Target sequence, a VOC domain-containing protein from Myxococcia: MDGIREALDLPPCCQVGFVVPDLQEAISRYEPLFGGFKIVEYGRIEGARFRGVPSPYEIRMGIGYSGDLELELIEWVSGETPHKEFLEAGRSGLHHLSFNVEDLDGVVERAGRLGYEPIWYHAMADEIKYAYLERASDPLLIELTQRPWSGGNVRTD

Starting sequence, a 79-residue helical minibinder: MQELVNAVKMMGPMNSEALMFATRKLVSEILGDPDNADEIIMEFFAERGVENPEDLTEDEREELLEAFLDWAEEKKAAQ

The site comprised target strands carrying M124, I128 and Y130, flanked by loops around Y42, I45 and P148. The binder met it mainly through helices 1 and 2. All structures were modelled, and binding effects were predicted by scoring those models rather than measured. Replacements always refer to the binder, and each variant was compared with the parent sequence, the best design up to that point.

The first variant was M11L+P13A+F21W. M11 had packed against target I128, T145 and W149, F21 against target E127, P148 and W149, and P13 made only glancing contact. In complex with the target, this was a predicted affinity-reducing change. W21 hydrogen-bonded to target E127, but the binder shifted and L11 lost target T145 and the backbone bond to R147, which may have outweighed the gain.

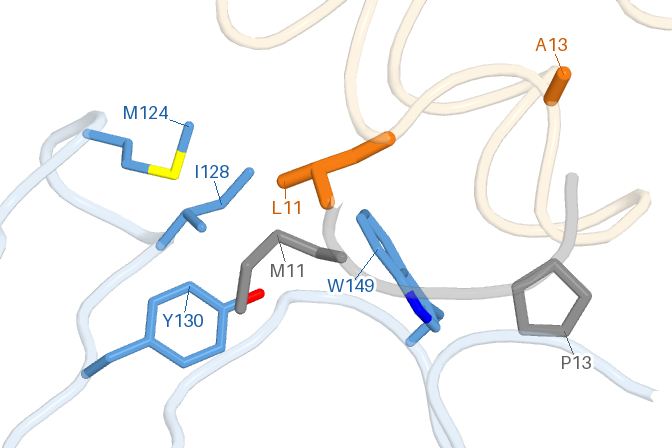
M11L and P13A near target I128 and W149, with the old binder overlaid on the new pose (old side chains gray, new orange, target blue). Throughout, dashed lines are the polar contacts of just the one model drawn; the description keeps to bonds found in a majority of the models.

In L4F+E17D+F21G, L4 had grazed target I128, E17 had hydrogen-bonded to target S150, and F21 had rested on target P148 and W149. With these replacements applied, predicted binding was greatly reduced. F4 reached target I128 and P148, but the pose moved, the shorter D17 lost the S150 bonds, and glycine probably left a hydrophobic gap.

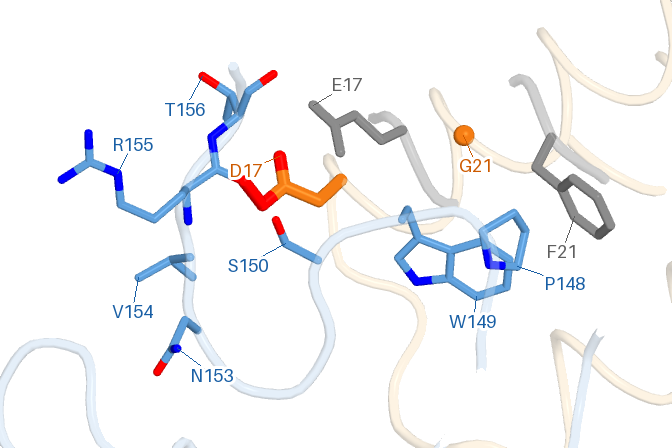
E17D and F21G near target P148, W149 and S150.

M11G+T23S+E43N replaced the methionine lying against target I128 and W149, along with two residues lacking stable target contacts. It underperformed the parent sequence in predicted binding. G11 made only backbone hydrogen bonds, to target Y130 and R147, so lost side-chain packing was the likeliest cause.

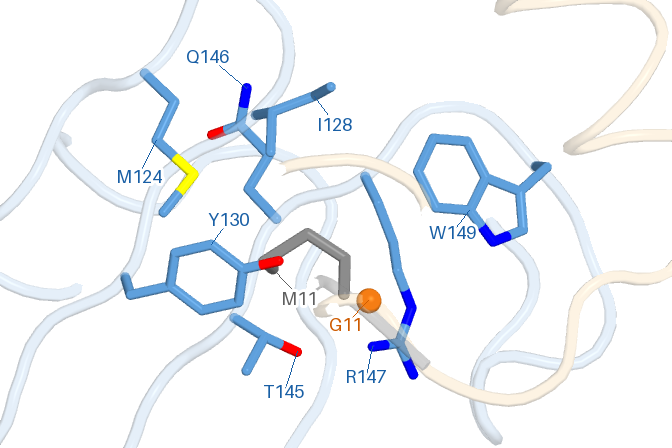
M11G near target I128, Y130 and R147.

V8I+K9R+F21M altered V8 and F21, both against target W149, and K9, which brushed target Y42. The models marked it as a strongly affinity-reducing change. No reliable pose emerged, leaving the cause unresolved despite the conservative chemistry.

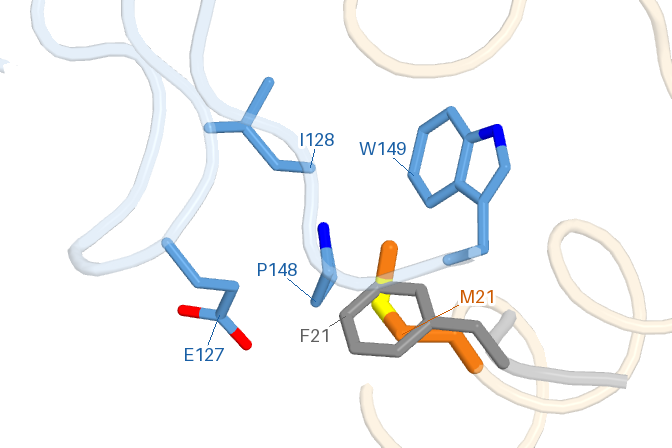
F21M near target E127, P148 and W149.

In A7R+M10A+F21I, A7 had contacted target M124 and I128, M10 target Y42, I45, M124 and Y130, and F21 target P148 and W149. Binding was expected to fall sharply, and the binder could not be placed with confidence. Putting a charge against a nonpolar patch while truncating M10 was plausibly unfavorable.

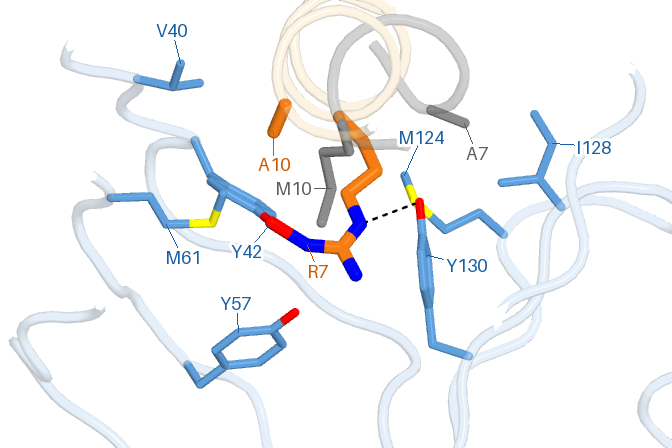
M10A and A7R near target Y42, M124 and Y130.

A7K+M11P+F21H changed three residues packed around target I128 and W149. It fell far behind the parent sequence in the predictions and gave no dependable pose. Lysine and histidine made this face more polar, and proline may have distorted helix 1.

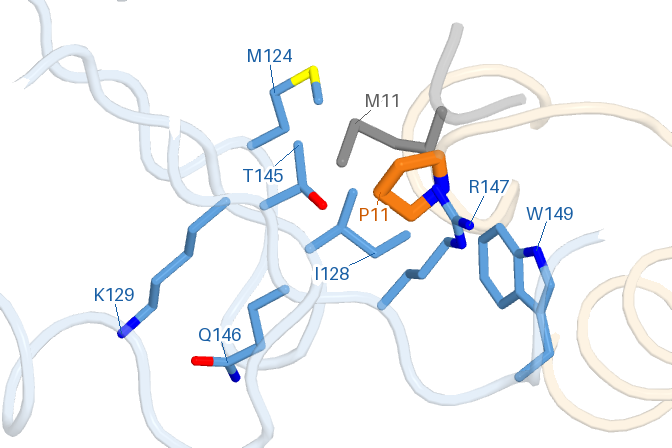
M11P overlaid on the parent pose near target I128, R147 and W149.

N15H+E17M+K25N addressed polar contacts: N15 and E17 had hydrogen-bonded to target S150, and K25 had formed a salt bridge with target E127. The predicted effect on affinity was a large reduction. Placement was uncertain, possibly because these anchors were all replaced together.

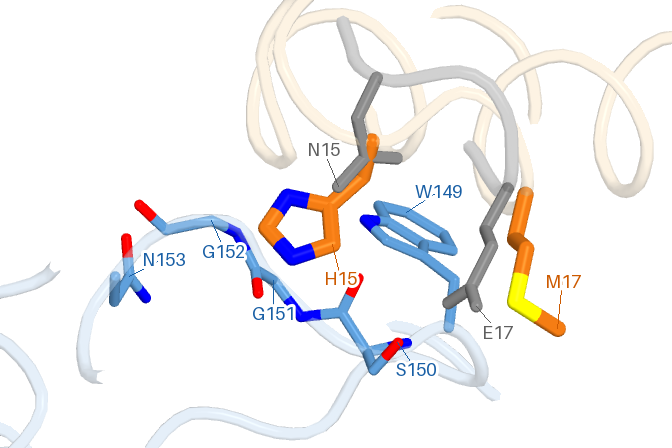
E17M and N15H overlaid on the parent pose near target W149 and S150.

In K9W+M11F+E62W, K9 had lightly touched target Y42, M11 had packed on target I128 and W149, and E62 had paired with target K38. Modelled binding was much weaker. W9 gained packing on target V40 and Y42, but F11 lost W149 and the salt bridge disappeared, suggesting that added aromatic surface was poor compensation.

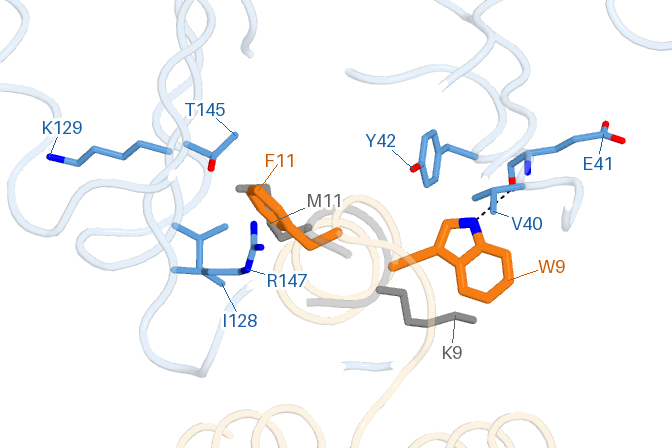
M11F and K9W near target V40, Y42 and I128.

A18I+F21I+D59Q changed A18 and F21, both against target W149, and D59, salt-bridged to target K38. It outperformed the parent sequence in predicted binding and took its place. The binder shifted, setting I18 against target R147 and P148, I21 against target E127, I128 and P148, and binder E3 against target R44, I45 and E46. Q59 had no stable contact. Branched aliphatic side chains may have suited the new pose, although F21I had also appeared in a losing variant.

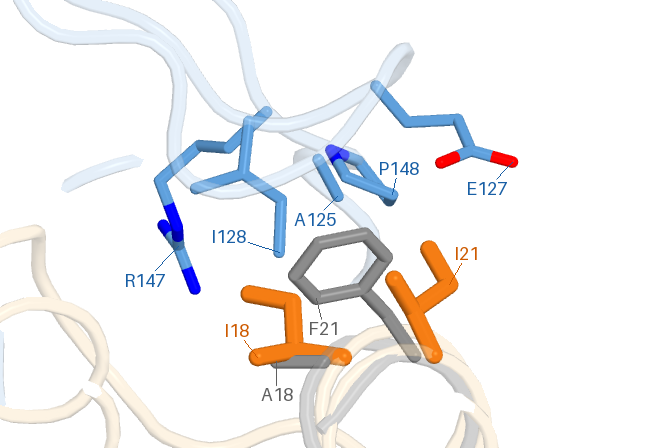
F21I and A18I near target I128, R147 and P148, with the old binder overlaid on the new pose.

In N6Q+A7V+I18Y, N6 had hydrogen-bonded to the backbone of target Y42 and R44, A7 had touched target I45 and M124, and I18 target R147 and P148. This was computed to be a strongly affinity-reducing change. Q6 and V7 kept those partners, while Y18 exchanged R147 for W149. Tyrosine may have been too bulky, but the contacts gave no clear explanation.

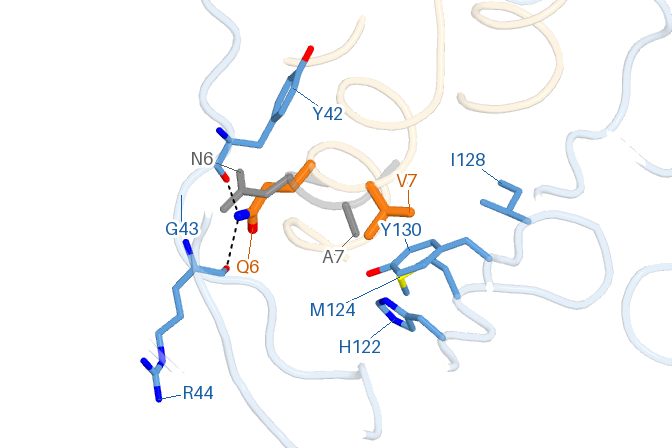
N6Q and A7V near target Y42, R44 and M124.

E3N+K9F+E17V replaced E3, near the like-charged target E46, K9, which contacted target Y42 and R155, and E17, against target P148. With these applied, predicted binding dropped steeply. No trustworthy pose was obtained to show why.

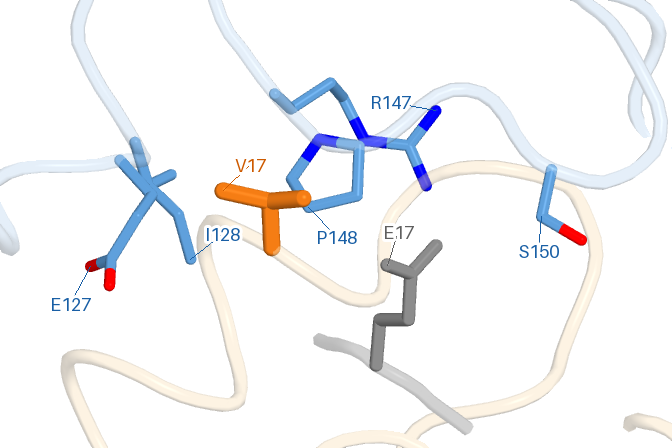
E17V overlaid on the parent pose near target R147 and P148.

In E3H+A7V+E58Q, E3 and E58 had lain near the acidic target residues E46 and D157, respectively, and A7 against target I45 and M124. The variant surpassed the parent sequence in predicted binding and was carried forward. H3 packed on target I45 and E46, V7 additionally reached target H122 and Y130, and Q58 kept its bonds to target T156 while adding a backbone bond to D157. Relieved charge repulsion and fuller packing probably contributed, though A7V had not sufficed alongside N6Q and I18Y.

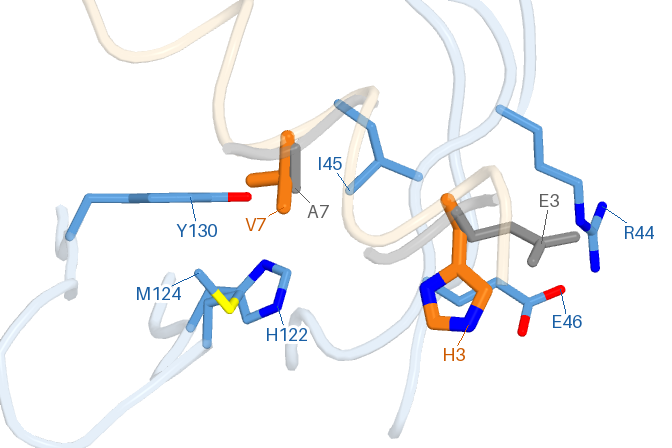
A7V and E3H near target I45, E46, H122 and Y130.

L4I+E17K+I18V altered L4, against target M124, E17, against target P148, and I18, against target I128, R147 and P148. It was a predicted affinity-enhancing change and became the parent sequence. I4 receded from M124, and K17 and V18 packed only on P148. Binder M11 gained a backbone bond to target R155 and binder P13 packed on target D157, so slightly better seating may have offset the contacts lost.

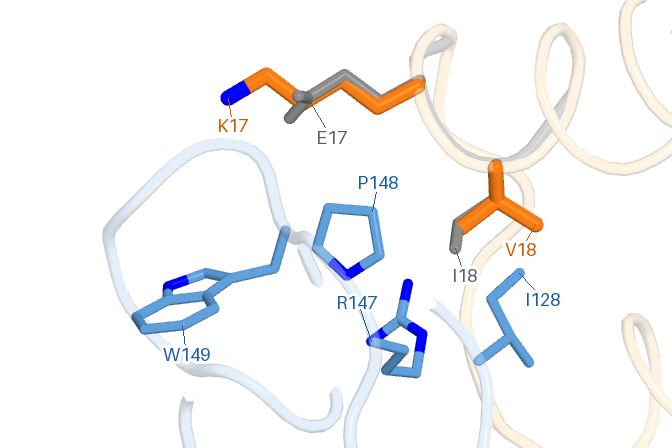
I18V and E17K near target I128, R147 and P148.

In H3K+V8A+V18H, H3 had packed on target I45 and E46, V8 on target I128, and V18 on target P148. Binding was expected to be greatly reduced, and the models settled on no convincing pose. Shrinking one valine and making the other polar may have eroded hydrophobic packing.

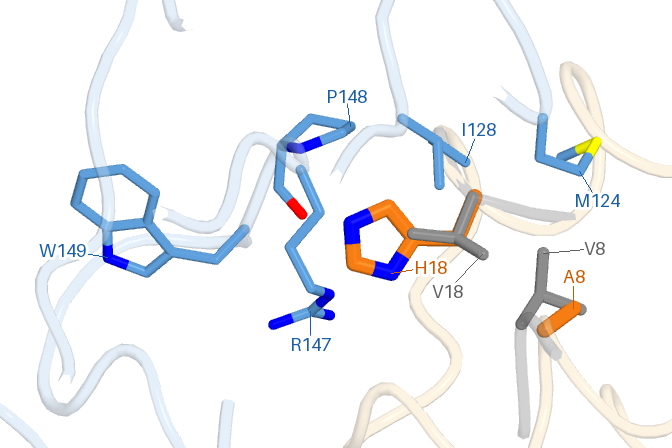
V18H and V8A overlaid on the parent pose near target I128 and P148.

H3Q+M10N+I21W replaced H3, beside target I45, M10, against target Y42, I45, M61 and Y130, and I21, against target E127, I128 and P148. Its predicted binding fell far short of the parent sequence. The binder adopted a different pose, with Q3 bonded to target D126, N10 to the backbone of target E46, and W21 to target E127. These polar contacts apparently could not replace the methionine's packing.

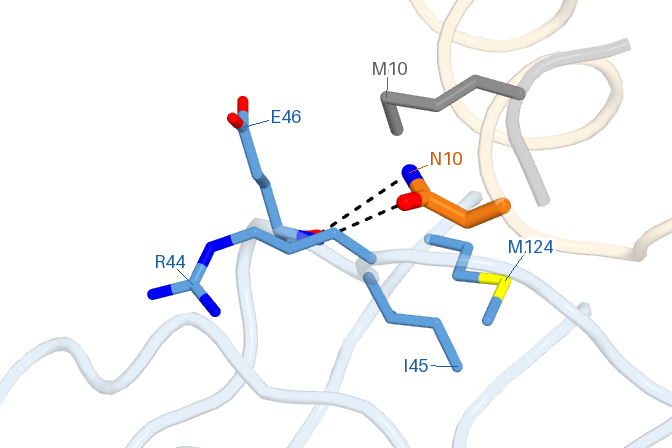
M10N near target I45, E46 and M124, with the old binder overlaid on the new pose.

In M11F+K17D+K25Y, M11 had contacted target I128, K129, Y130 and R155, K17 target P148, and K25 had hydrogen-bonded to the backbone of target M124. The computed change was strongly affinity-reducing. D17 retained P148, but Y25 lost the hydrogen bond and F11 packed only on target M124 and I128. Binder V7 and M10 also lost target Y130, suggesting that the rigid ring unseated helix 1.

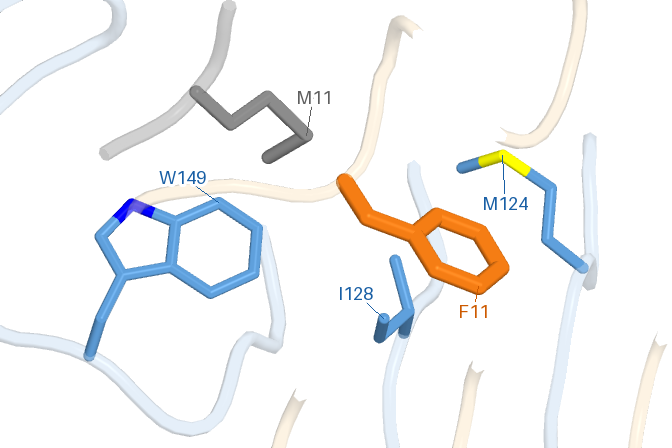
M11F near target M124 and I128, with the old binder overlaid on the new pose.

N6L+V7I+K9I changed N6, bonded to the backbone of target Y42 and R44, V7, against target I45, H122, M124 and Y130, and K9, against target Y42. With these applied, modelled binding was much reduced. L6 and I9 packed on Y42, but leucine could not supply the hydrogen bonds. Both I7 and binder M10 lost target Y130, perhaps through crowding.

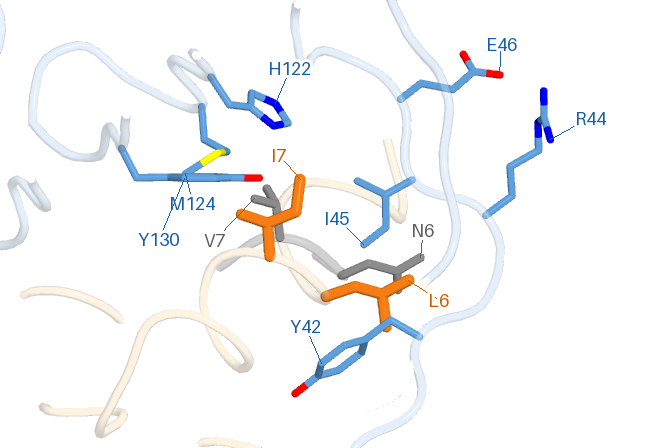
V7I and N6L near target Y42, R44 and Y130.

The best design carried E3H+L4I+A7V+E17K+A18V+F21I+E58Q+D59Q. It had a confidently modelled interface and far better predicted binding than the starting design.

Final sequence: MQHIVNVVKMMGPMNSKVLMIATRKLVSEILGDPDNADEIIMEFFAERGVENPEDLTQQEREELLEAFLDWAEEKKAAQ

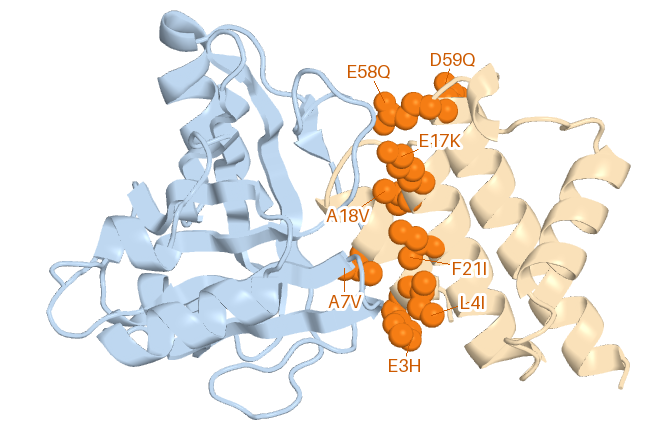
The final complex, with the target pale blue, the binder pale orange and side chains differing from the start as orange spheres.

No replacement was tested alone, so preferences at single positions remained inferences. The predictions favored a closely fitted hydrophobic face on binder helix 1: valine at 7 against target I45, H122, M124 and Y130, valine at 8 against target I128, and flexible methionines at 10 and 11 flanking target Y130. On helix 2, they favored branched aliphatic residues at 18 and 21 against target P148. Around this core, they favored hydrogen bonds from binder N6, N15 and K25 to the target backbone, and non-acidic residues at binder positions 3 and 58, near target E46 and D157. They disfavored variants that replaced either methionine, put a charge at 7, introduced new aromatic rings at 9, 11, 18 or 21, or gave up the hydrogen-bonding side chains at the rim.